# Fitting a minibinder to a peptidase surface

A surface rich in alanine poses a chemical problem: methyl groups offer little to grip, and the charged residues around them give up water reluctantly. This site on the target, a peptidase (possibly one domain of it), sets a helical patch of alanines among arginines, aspartates and serines. The binder is a helical protein of 90 residues.

Target sequence: MIKSFGHRALKRLYEQDDGSRLPQDMVPRIAAILAALDSAGSPQDLDRPSLRLHPLKGKRQGKWAVTVRANWRITFSMSDGNAFDVDFEDYH

Starting binder: MASRIFRRALARFEYYFRRLRYSRTLKSKASKLEQIEEKEEELEREEEKVRENPSPAVFFQLIFAFLDFLEFVYENLGEEEEEEEEEEDQ

Predicted structure:
């Protein structure tokens, strides 16, 4: 279950089905990733080639990233089957 | 809640995918369309599994089948789709 967001547009999509604040061509994939995070018991449940799941390092150690499209990523941490600080970022 | 957000994602994409099937891109990409249809059949089989056994684990498999399907479509049709959208917007 997702417990918190670092990105208000993701929160709107998750809670209100309002994807208007996100890149429209990415909304179906973002929604599917959020559904997967909501159902996942651990980060490894998202370990699929197309998602390119990987741990973050340094100050963000303990967080994970998956790829949405091109340079856009969703980052998150997980504990006891819950996802926290779910964020959406461009890493240019 | 998860099933609601996922069902909306499916509906939005199925509408979009149906338009691709009838677009001029179909004529120039017949072999990729056949591959997309094979993946669509795989997705239908996963959806059928959810109907027969509506458990969280089976639903999770359907989510990943959909994510794999989206990746294939965007990787194989996305560039030409973007060009067509730009032309249509003019």
């Amino acid at each position: 279950m997702i417990k918190s967001f670092g990105h208000r547009a993701l929160k709107r999509l998750y809670e209100q089905d309002d994807g208007s604040r996100l890149p429209q061509d990415m909304v179906p994939r973002i929604a599917a990733i959020l559904a997967a995070l909501d159902s996942a018991g651990s980060p490894q449940d998202l370990d699929r080639p197309s998602l390119r799941l990987h741990p973050l390092k340094g100050k963000r150690q303990g967080k994970w990233a998956v790829t949405v499209r091109a340079n856009w990523r969703i980052t998150f941490s997980m504990s006891d089957g819950n996802a926290f600080d779910v964020d959406f970022e461009d890493y240019h | 809640m998860a099933s609601r957000i996922f069902r909306r994602a499916l509906a939005r994409f199925e509408y979009y995918f149906r338009r691709l099937r009838y677009s001029r891109t179909l004529k120039s990409k017949a072999s990729k369309l056949e591959q997309i249809e094979e993946k669509e059949e795989e997705l239908e089989r996963e959806e059928e599994k959810v109907r027969e056994n509506p458990s969280p684990a089976v639903f999770f498999q359907l989510i990943f089948a959909f994510l794999d399907f989206l990746e294939f479509v965007y990787e194989n049709l996305g560039e030409e789709e973007e060009e067509e959208e730009e032309e249509e917007d003019q």

At the start, binder helix 4 lies across target A32, A35 and A36 and reaches toward target R48 and S50, while binder helix 1 meets target Y14, V27 and D38. Each trial edits the incumbent, the best design so far, and is judged against it. All structures and changes in binding are computed estimates, with no experiment behind them.

## Helix 3 and the rim of the site

Problem 1: What's the likely effect of K49A?

Solution: Likely no real change. Neither lysine nor alanine at this helix 3 position keeps a contact with the target. Elsewhere, binder D68 loses its salt bridge to target R48 at no apparent cost. The starting design remains the incumbent.

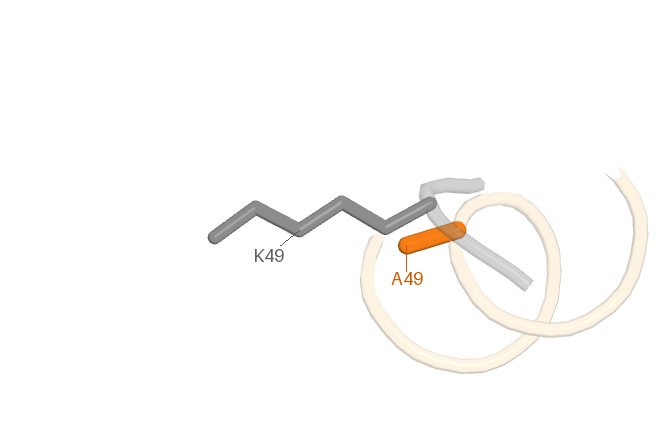
K49A has no target residue near enough to draw; close-ups show old side chains in gray, new ones in orange and target residues in blue. Here and below, any dashes link polar atoms that lie close in one sampled model; the description keeps to bonds found in a majority of the models.

Problem 2: Consider I5R+P56K. Does it raise, lower, or preserve binding?

Solution: It is predicted to preserve it. On helix 1, R5 keeps target Y14 but trades packing against target A31, L34 and A35 for a salt bridge with target D38. On helix 4, K56 pairs with target D45. The new ion pairs may only repay the lost nonpolar contact. Neither edit is kept.

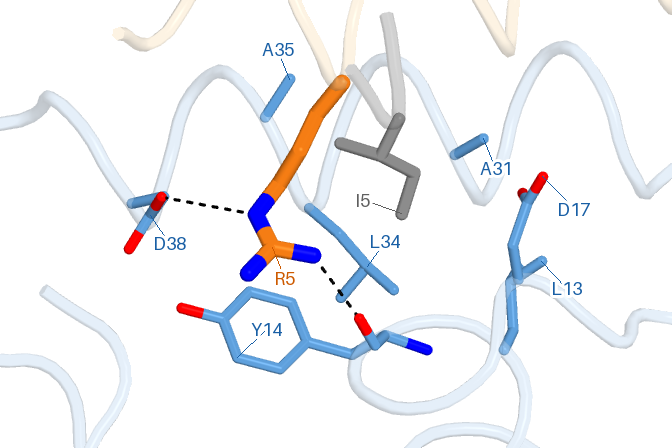
I5R is shown with target residues including Y14, A31, L34, A35 and D38.

Problem 3: Is I36L+P56K affinity-enhancing, affinity-reducing, or neutral?

Solution: Neutral, as modelled. Binder position 36, on helix 3, has no lasting target contact with either side chain. This time binder K56 only grazes target S39 and G41, which suggests that its earlier salt bridge is unreliable. The incumbent stands.

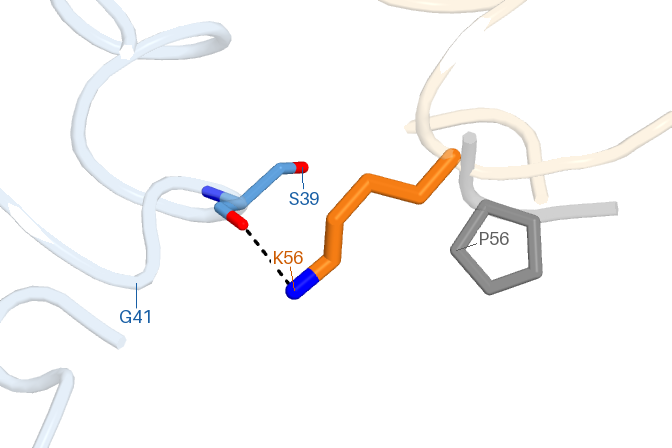
P56K is shown beside target S39 and G41.

## The two helices facing the alanine patch

Problem 4: What's the likely effect of A9H+F60M?

Solution: Likely a gain in binding. On helix 1, A9 hardly reaches the target, whereas H9 rests against target Y14, A35 and D38 and hydrogen-bonds to that aspartate. Histidine suits this mixed surface, offering both a flat ring and polar nitrogens. On helix 4, M60 keeps the phenylalanine's contacts with target A36, S39 and A40 but leaves target D45. The binder shifts, and its R8 and R12 bond to the target backbone. Neither edit can be credited alone, and both enter the incumbent.

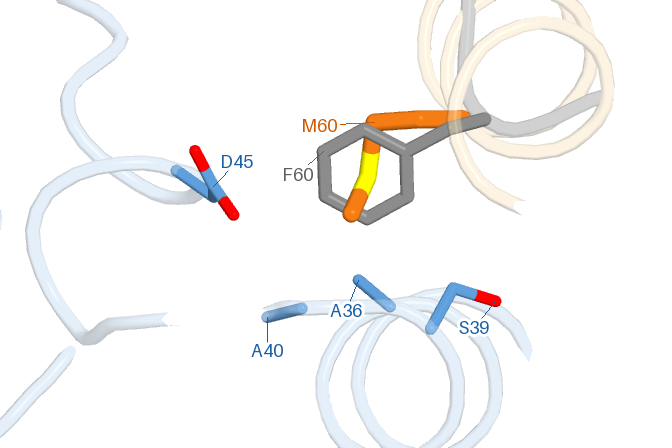
F60M is shown with target A36, S39, A40 and D45.

Problem 5: Consider L20M+F64Q. Does it raise, lower, or preserve binding?

Solution: It is expected to preserve it. On helix 1, M20 reaches target P28, where leucine has no steady contact. On helix 4, Q64 replaces aromatic packing against target R48 with a hydrogen bond. Arginine accepts either kind of partner, so this may be an even exchange. The edits are set aside.

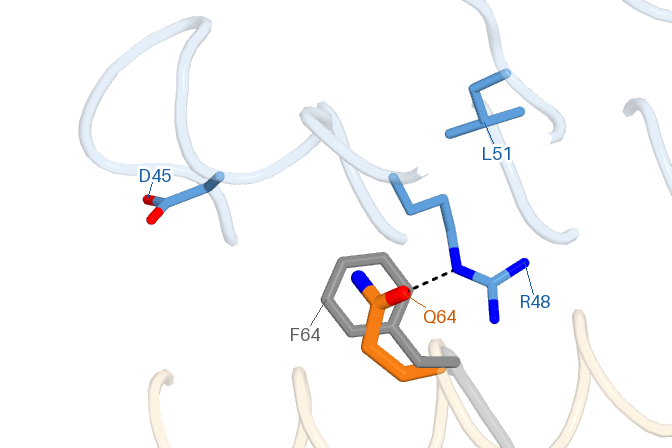
F64Q is shown with target D45, R48 and L51.

Problem 6: Is F13Y+F66I affinity-enhancing, affinity-reducing, or neutral?

Solution: Affinity-reducing, by prediction. On helix 1, F13 covers target A32 and A35, but Y13 holds neither. On helix 4, F66 also meets target A32, which I66 only brushes, and the binder moves. An added hydroxyl and a shorter side chain could each spoil the fit to these methyl groups. Both edits are dropped.

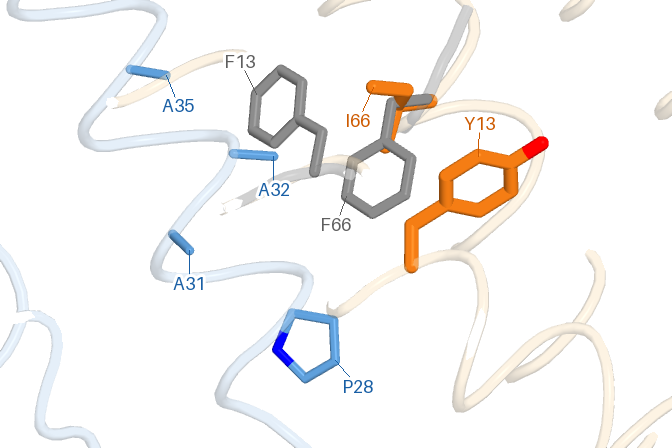
F13Y+F66I is shown with target P28, A31, A32 and A35.

## Helix 4 and the tail beyond it

Problem 7: What's the likely effect of E71F?

Solution: Likely a loss in binding. Binder E71 forms a salt bridge with target R29 and a hydrogen bond with target S50. Phenylalanine still leans on the serine but can make neither bond, so this spot appears to reward polar pairing over bulk. The incumbent keeps E71.

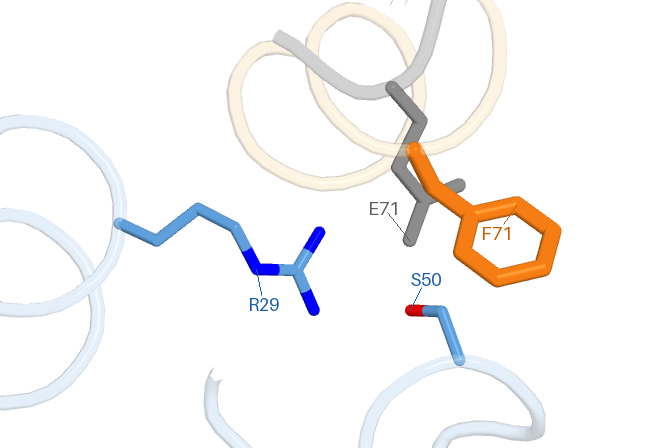
E71F is shown with target R29 and S50.

Problem 8: Consider D89W. Does it raise, lower, or preserve binding?

Solution: Computed binding is preserved. Binder position 89 lies in the tail, where neither side chain settles against the target. A large hydrophobic ring presumably adds nothing without a surface to cover, and the edit is not kept.

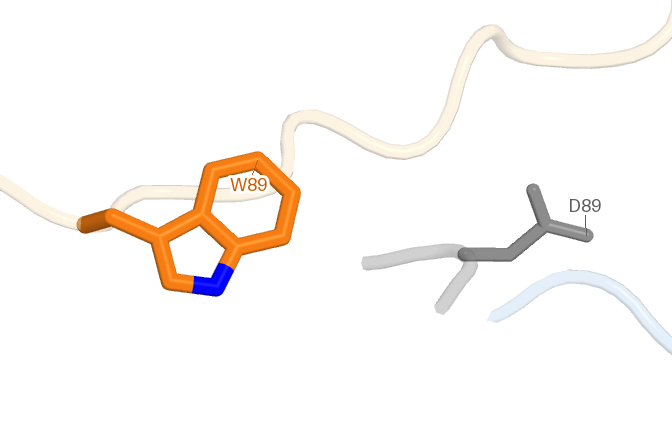
D89W is shown with the old binder laid onto the new pose and no target residue in range.

Problem 9: Is L67A+E83I affinity-enhancing, affinity-reducing, or neutral?

Solution: Strongly affinity-reducing, in the prediction. Binder L67 sits against target A32 and L51, while binder E83 is a loop residue with no regular partner. The variant cannot be placed on the target with confidence, so its contacts are unknown. Removing the leucine's nonpolar bulk is the more plausible cause, though the pair does not isolate it. Neither edit survives.

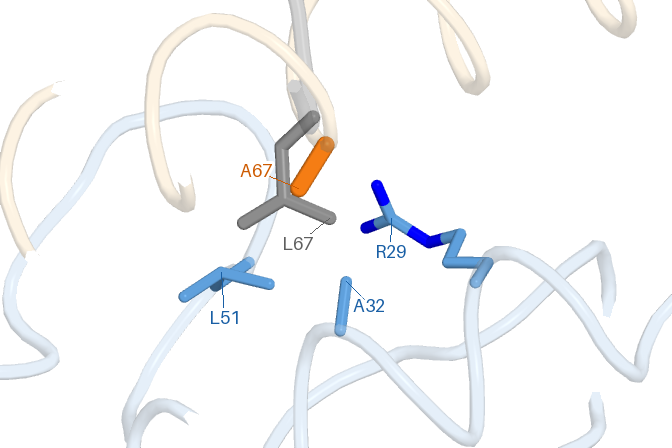
L67A is shown with target R29, A32 and L51.

Problem 10: What's the likely effect of L70K?

Solution: Likely a large loss in binding. Binder L70 packs against target P28 and R29. Lysine scarcely touches either, and the binder changes position. The edit probably both sacrifices nonpolar contact and brings a positive charge too near the arginine. L70 stays.

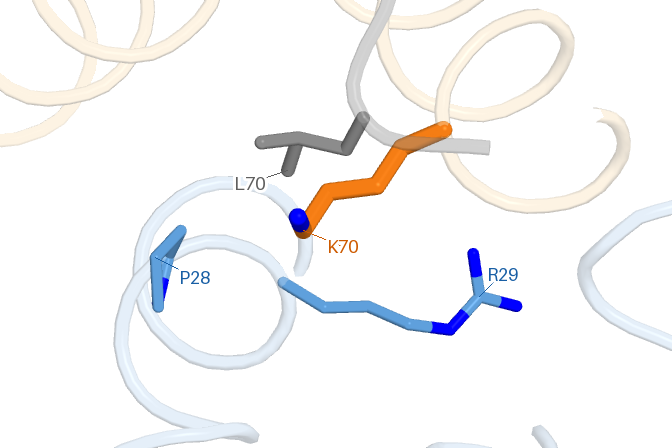
L70K is shown with target P28 and R29.

## The nonpolar centre and its charged borders

Problem 11: Consider I5R+I63V. Does it raise, lower, or preserve binding?

Solution: It raises predicted binding. In the incumbent, binder I5 packs only against target M1. Arginine keeps that contact and adds a salt bridge to target D38. On helix 4, the smaller V63 retains target A35 and A36 while releasing target A32. Unlike in trial 2, I5R has no alanine contacts to surrender, which may matter, but the valine could also contribute. Both edits join the incumbent.

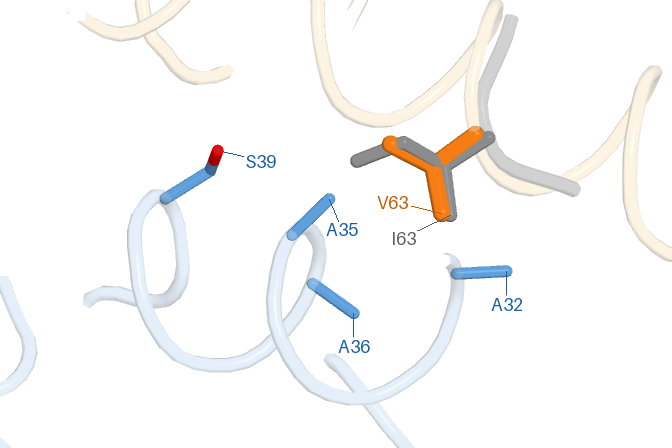
I63V is shown with target A32, A35, A36 and S39.

Problem 12: Is F6T+E71R affinity-enhancing, affinity-reducing, or neutral?

Solution: It is modelled as affinity-reducing. On helix 1, threonine loses the contact that F6 makes with target S39. Reversing the charge at binder position 71 removes the bonds to target R29 and S50. That agrees with trial 7, although F6T may share the cost. The incumbent is unchanged.

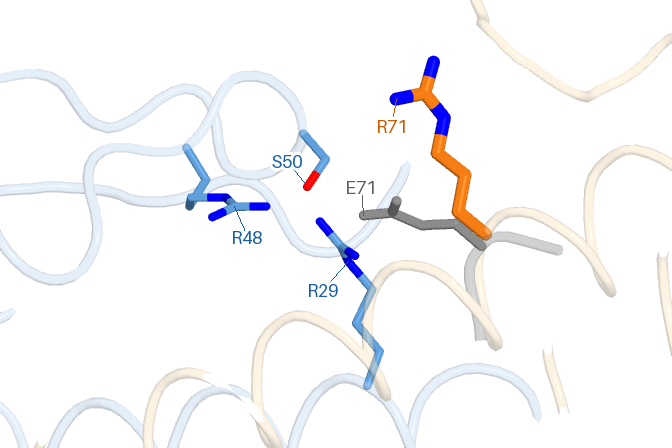
E71R is shown with target R29, R48 and S50.

Problem 13: What's the likely effect of F13H+D68Q?

Solution: Likely a large loss in binding. Binder H13 gives up the phenylalanine's hold on target A32 and A35, and uncharged Q68 on helix 4 cannot keep the salt bridge to target R48. Binder R5 also loses its bridge to target D38. As in trial 6, a more polar ring seems ill suited to the alanines, but its share of the loss is uncertain. Both edits are discarded.

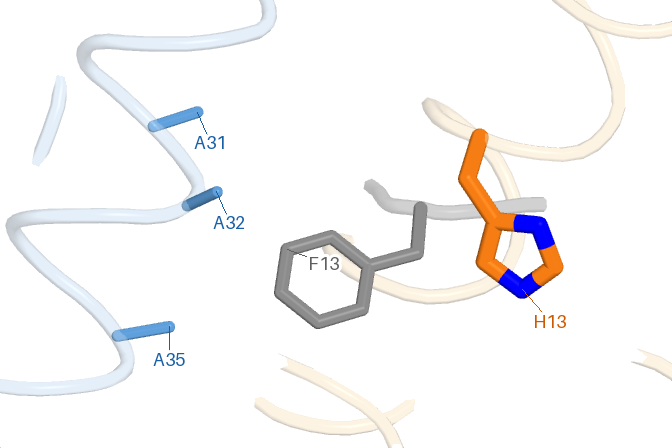
F13H is shown with target A31, A32 and A35.

Problem 14: Consider Y16R. Does it raise, lower, or preserve binding?

Solution: It is predicted to lower it sharply. On helix 1, Y16 lies against target V27 and P28, a nonpolar surface suited to a ring. Arginine finds no stable partner, the binder shifts, and its R5 again loses the bridge to target D38. The tyrosine may help hold helix 1 in place, and it is retained.

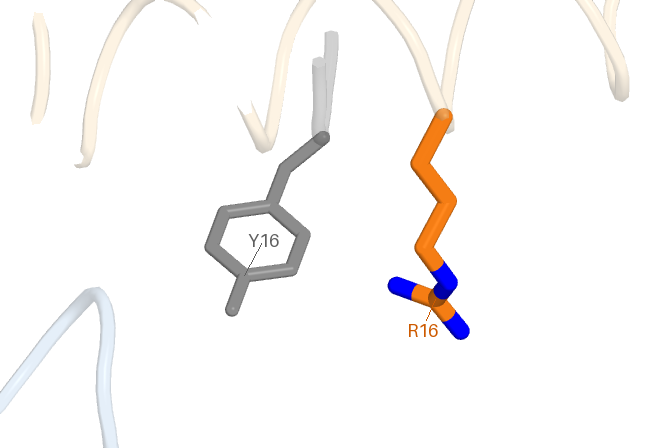
Y16R is shown with the old binder laid onto the new pose and no target residue close enough to draw.

Problem 15: Is R5K+V63S affinity-enhancing, affinity-reducing, or neutral?

Solution: Affinity-reducing, as computed. Binder K5 still touches target M1 and D38, but makes a hydrogen bond to target Y14 in place of the salt bridge. Binder S63 keeps target A36 and loses target A35. Either the missing ion pair or the thinner nonpolar cover could be responsible. The incumbent holds.

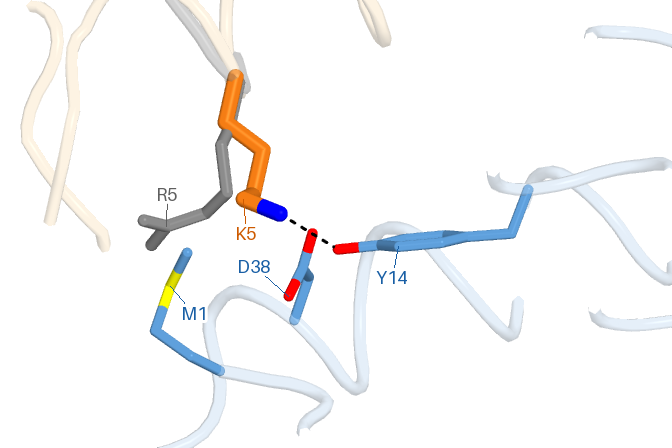
R5K is shown with target M1, Y14 and D38.

Problem 16: What's the likely effect of Y16F?

Solution: Likely a loss in binding. Binder F16 keeps target V27 and P28 and even adds target A31, while binder R8 and R12 gain bonds to the target backbone. The tyrosine hydroxyl has no evident bonding partner on the target, so the contacts do not explain the loss. Y16 stays.

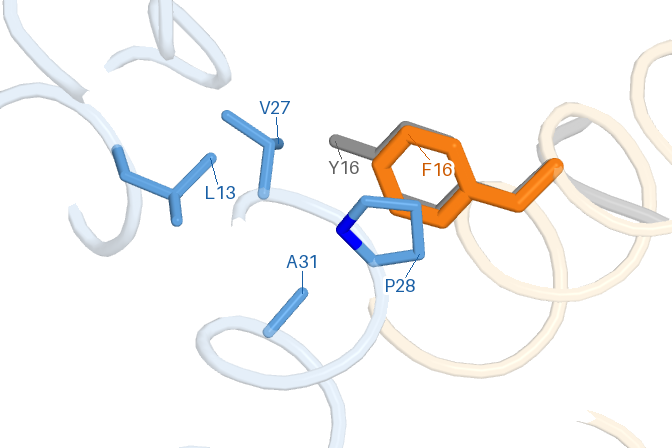
Y16F is shown with target L13, V27, P28 and A31.

Problem 17: Consider V63S+E71Q. Does it raise, lower, or preserve binding?

Solution: It is expected to lower it. Binder S63 again loses target A35. Binder Q71 resembles glutamate in shape but lacks its charge, and it merely skims target R29 with no bond to target S50. Both changes echo earlier losses, though their shares cannot be separated. Neither is adopted.

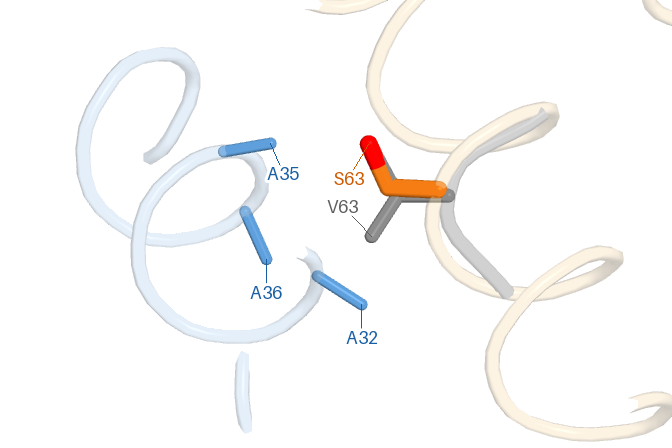
V63S is shown with target A32, A35 and A36.

Problem 18: Is R4E affinity-enhancing, affinity-reducing, or neutral?

Solution: Affinity-enhancing, by prediction. Neither side chain at this helix 1 position holds a target contact, so the interface gives no direct explanation. A glutamate near the start of an arginine-rich helix might stabilize it by easing charge repulsion and complementing the helix dipole. The edit enters the incumbent.

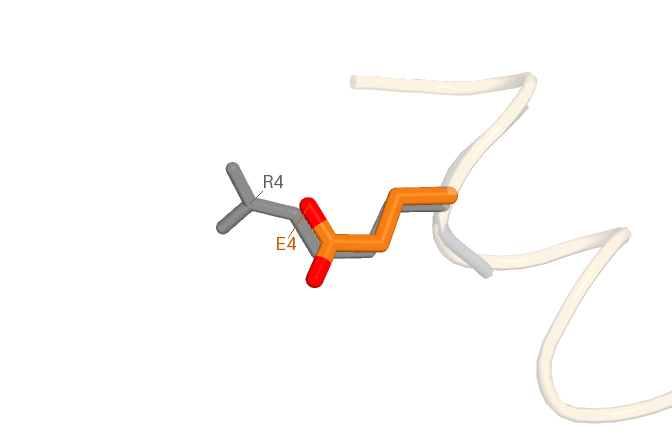
R4E is shown with no target residue near enough to draw.

## The whole interface

The best design carries R4E+I5R+A9H+F60M+I63V. It is predicted to bind far better than the start, and its interface is modelled with confidence.

Final binder: MASERFRRHLARFEYYFRRLRYSRTLKSKASKLEQIEEKEEELEREEEKVRENPSPAVFMQLVFAFLDFLEFVYENLGEEEEEEEEEEDQ

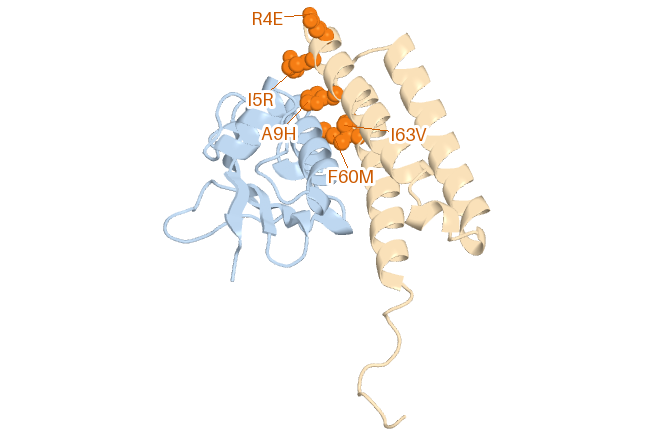
The final complex shows the target in pale blue and the binder in pale orange, with side chains that differ from the start as orange spheres.

The predictions favor a nonpolar centre. Binder F13, V63, F66 and L67 together cover target A32, A35 and A36, and binder M60 extends that cover to target S39 and A40. Binder Y16 and L70 both meet target P28. Single edits support tyrosine over phenylalanine or arginine at the first position, and leucine over lysine at the second.

At the borders, they favor matched polar partners: binder R5 and H9 for target D38, binder R8 and R12 for the backbone of target E15 and Y14, and binder E71 for target R29 and S50. Away from direct contact, glutamate is preferred to arginine at binder position 4.

They disfavor positive charge at binder positions 16 and 70, more polar rings at 13, serine at 63, smaller side chains at 66 and 67, and every tested replacement of the carboxylate at 71. The evidence is firmest for binder positions 4, 16, 70 and 71, since the other preferences rest on paired edits or on modelled contacts alone.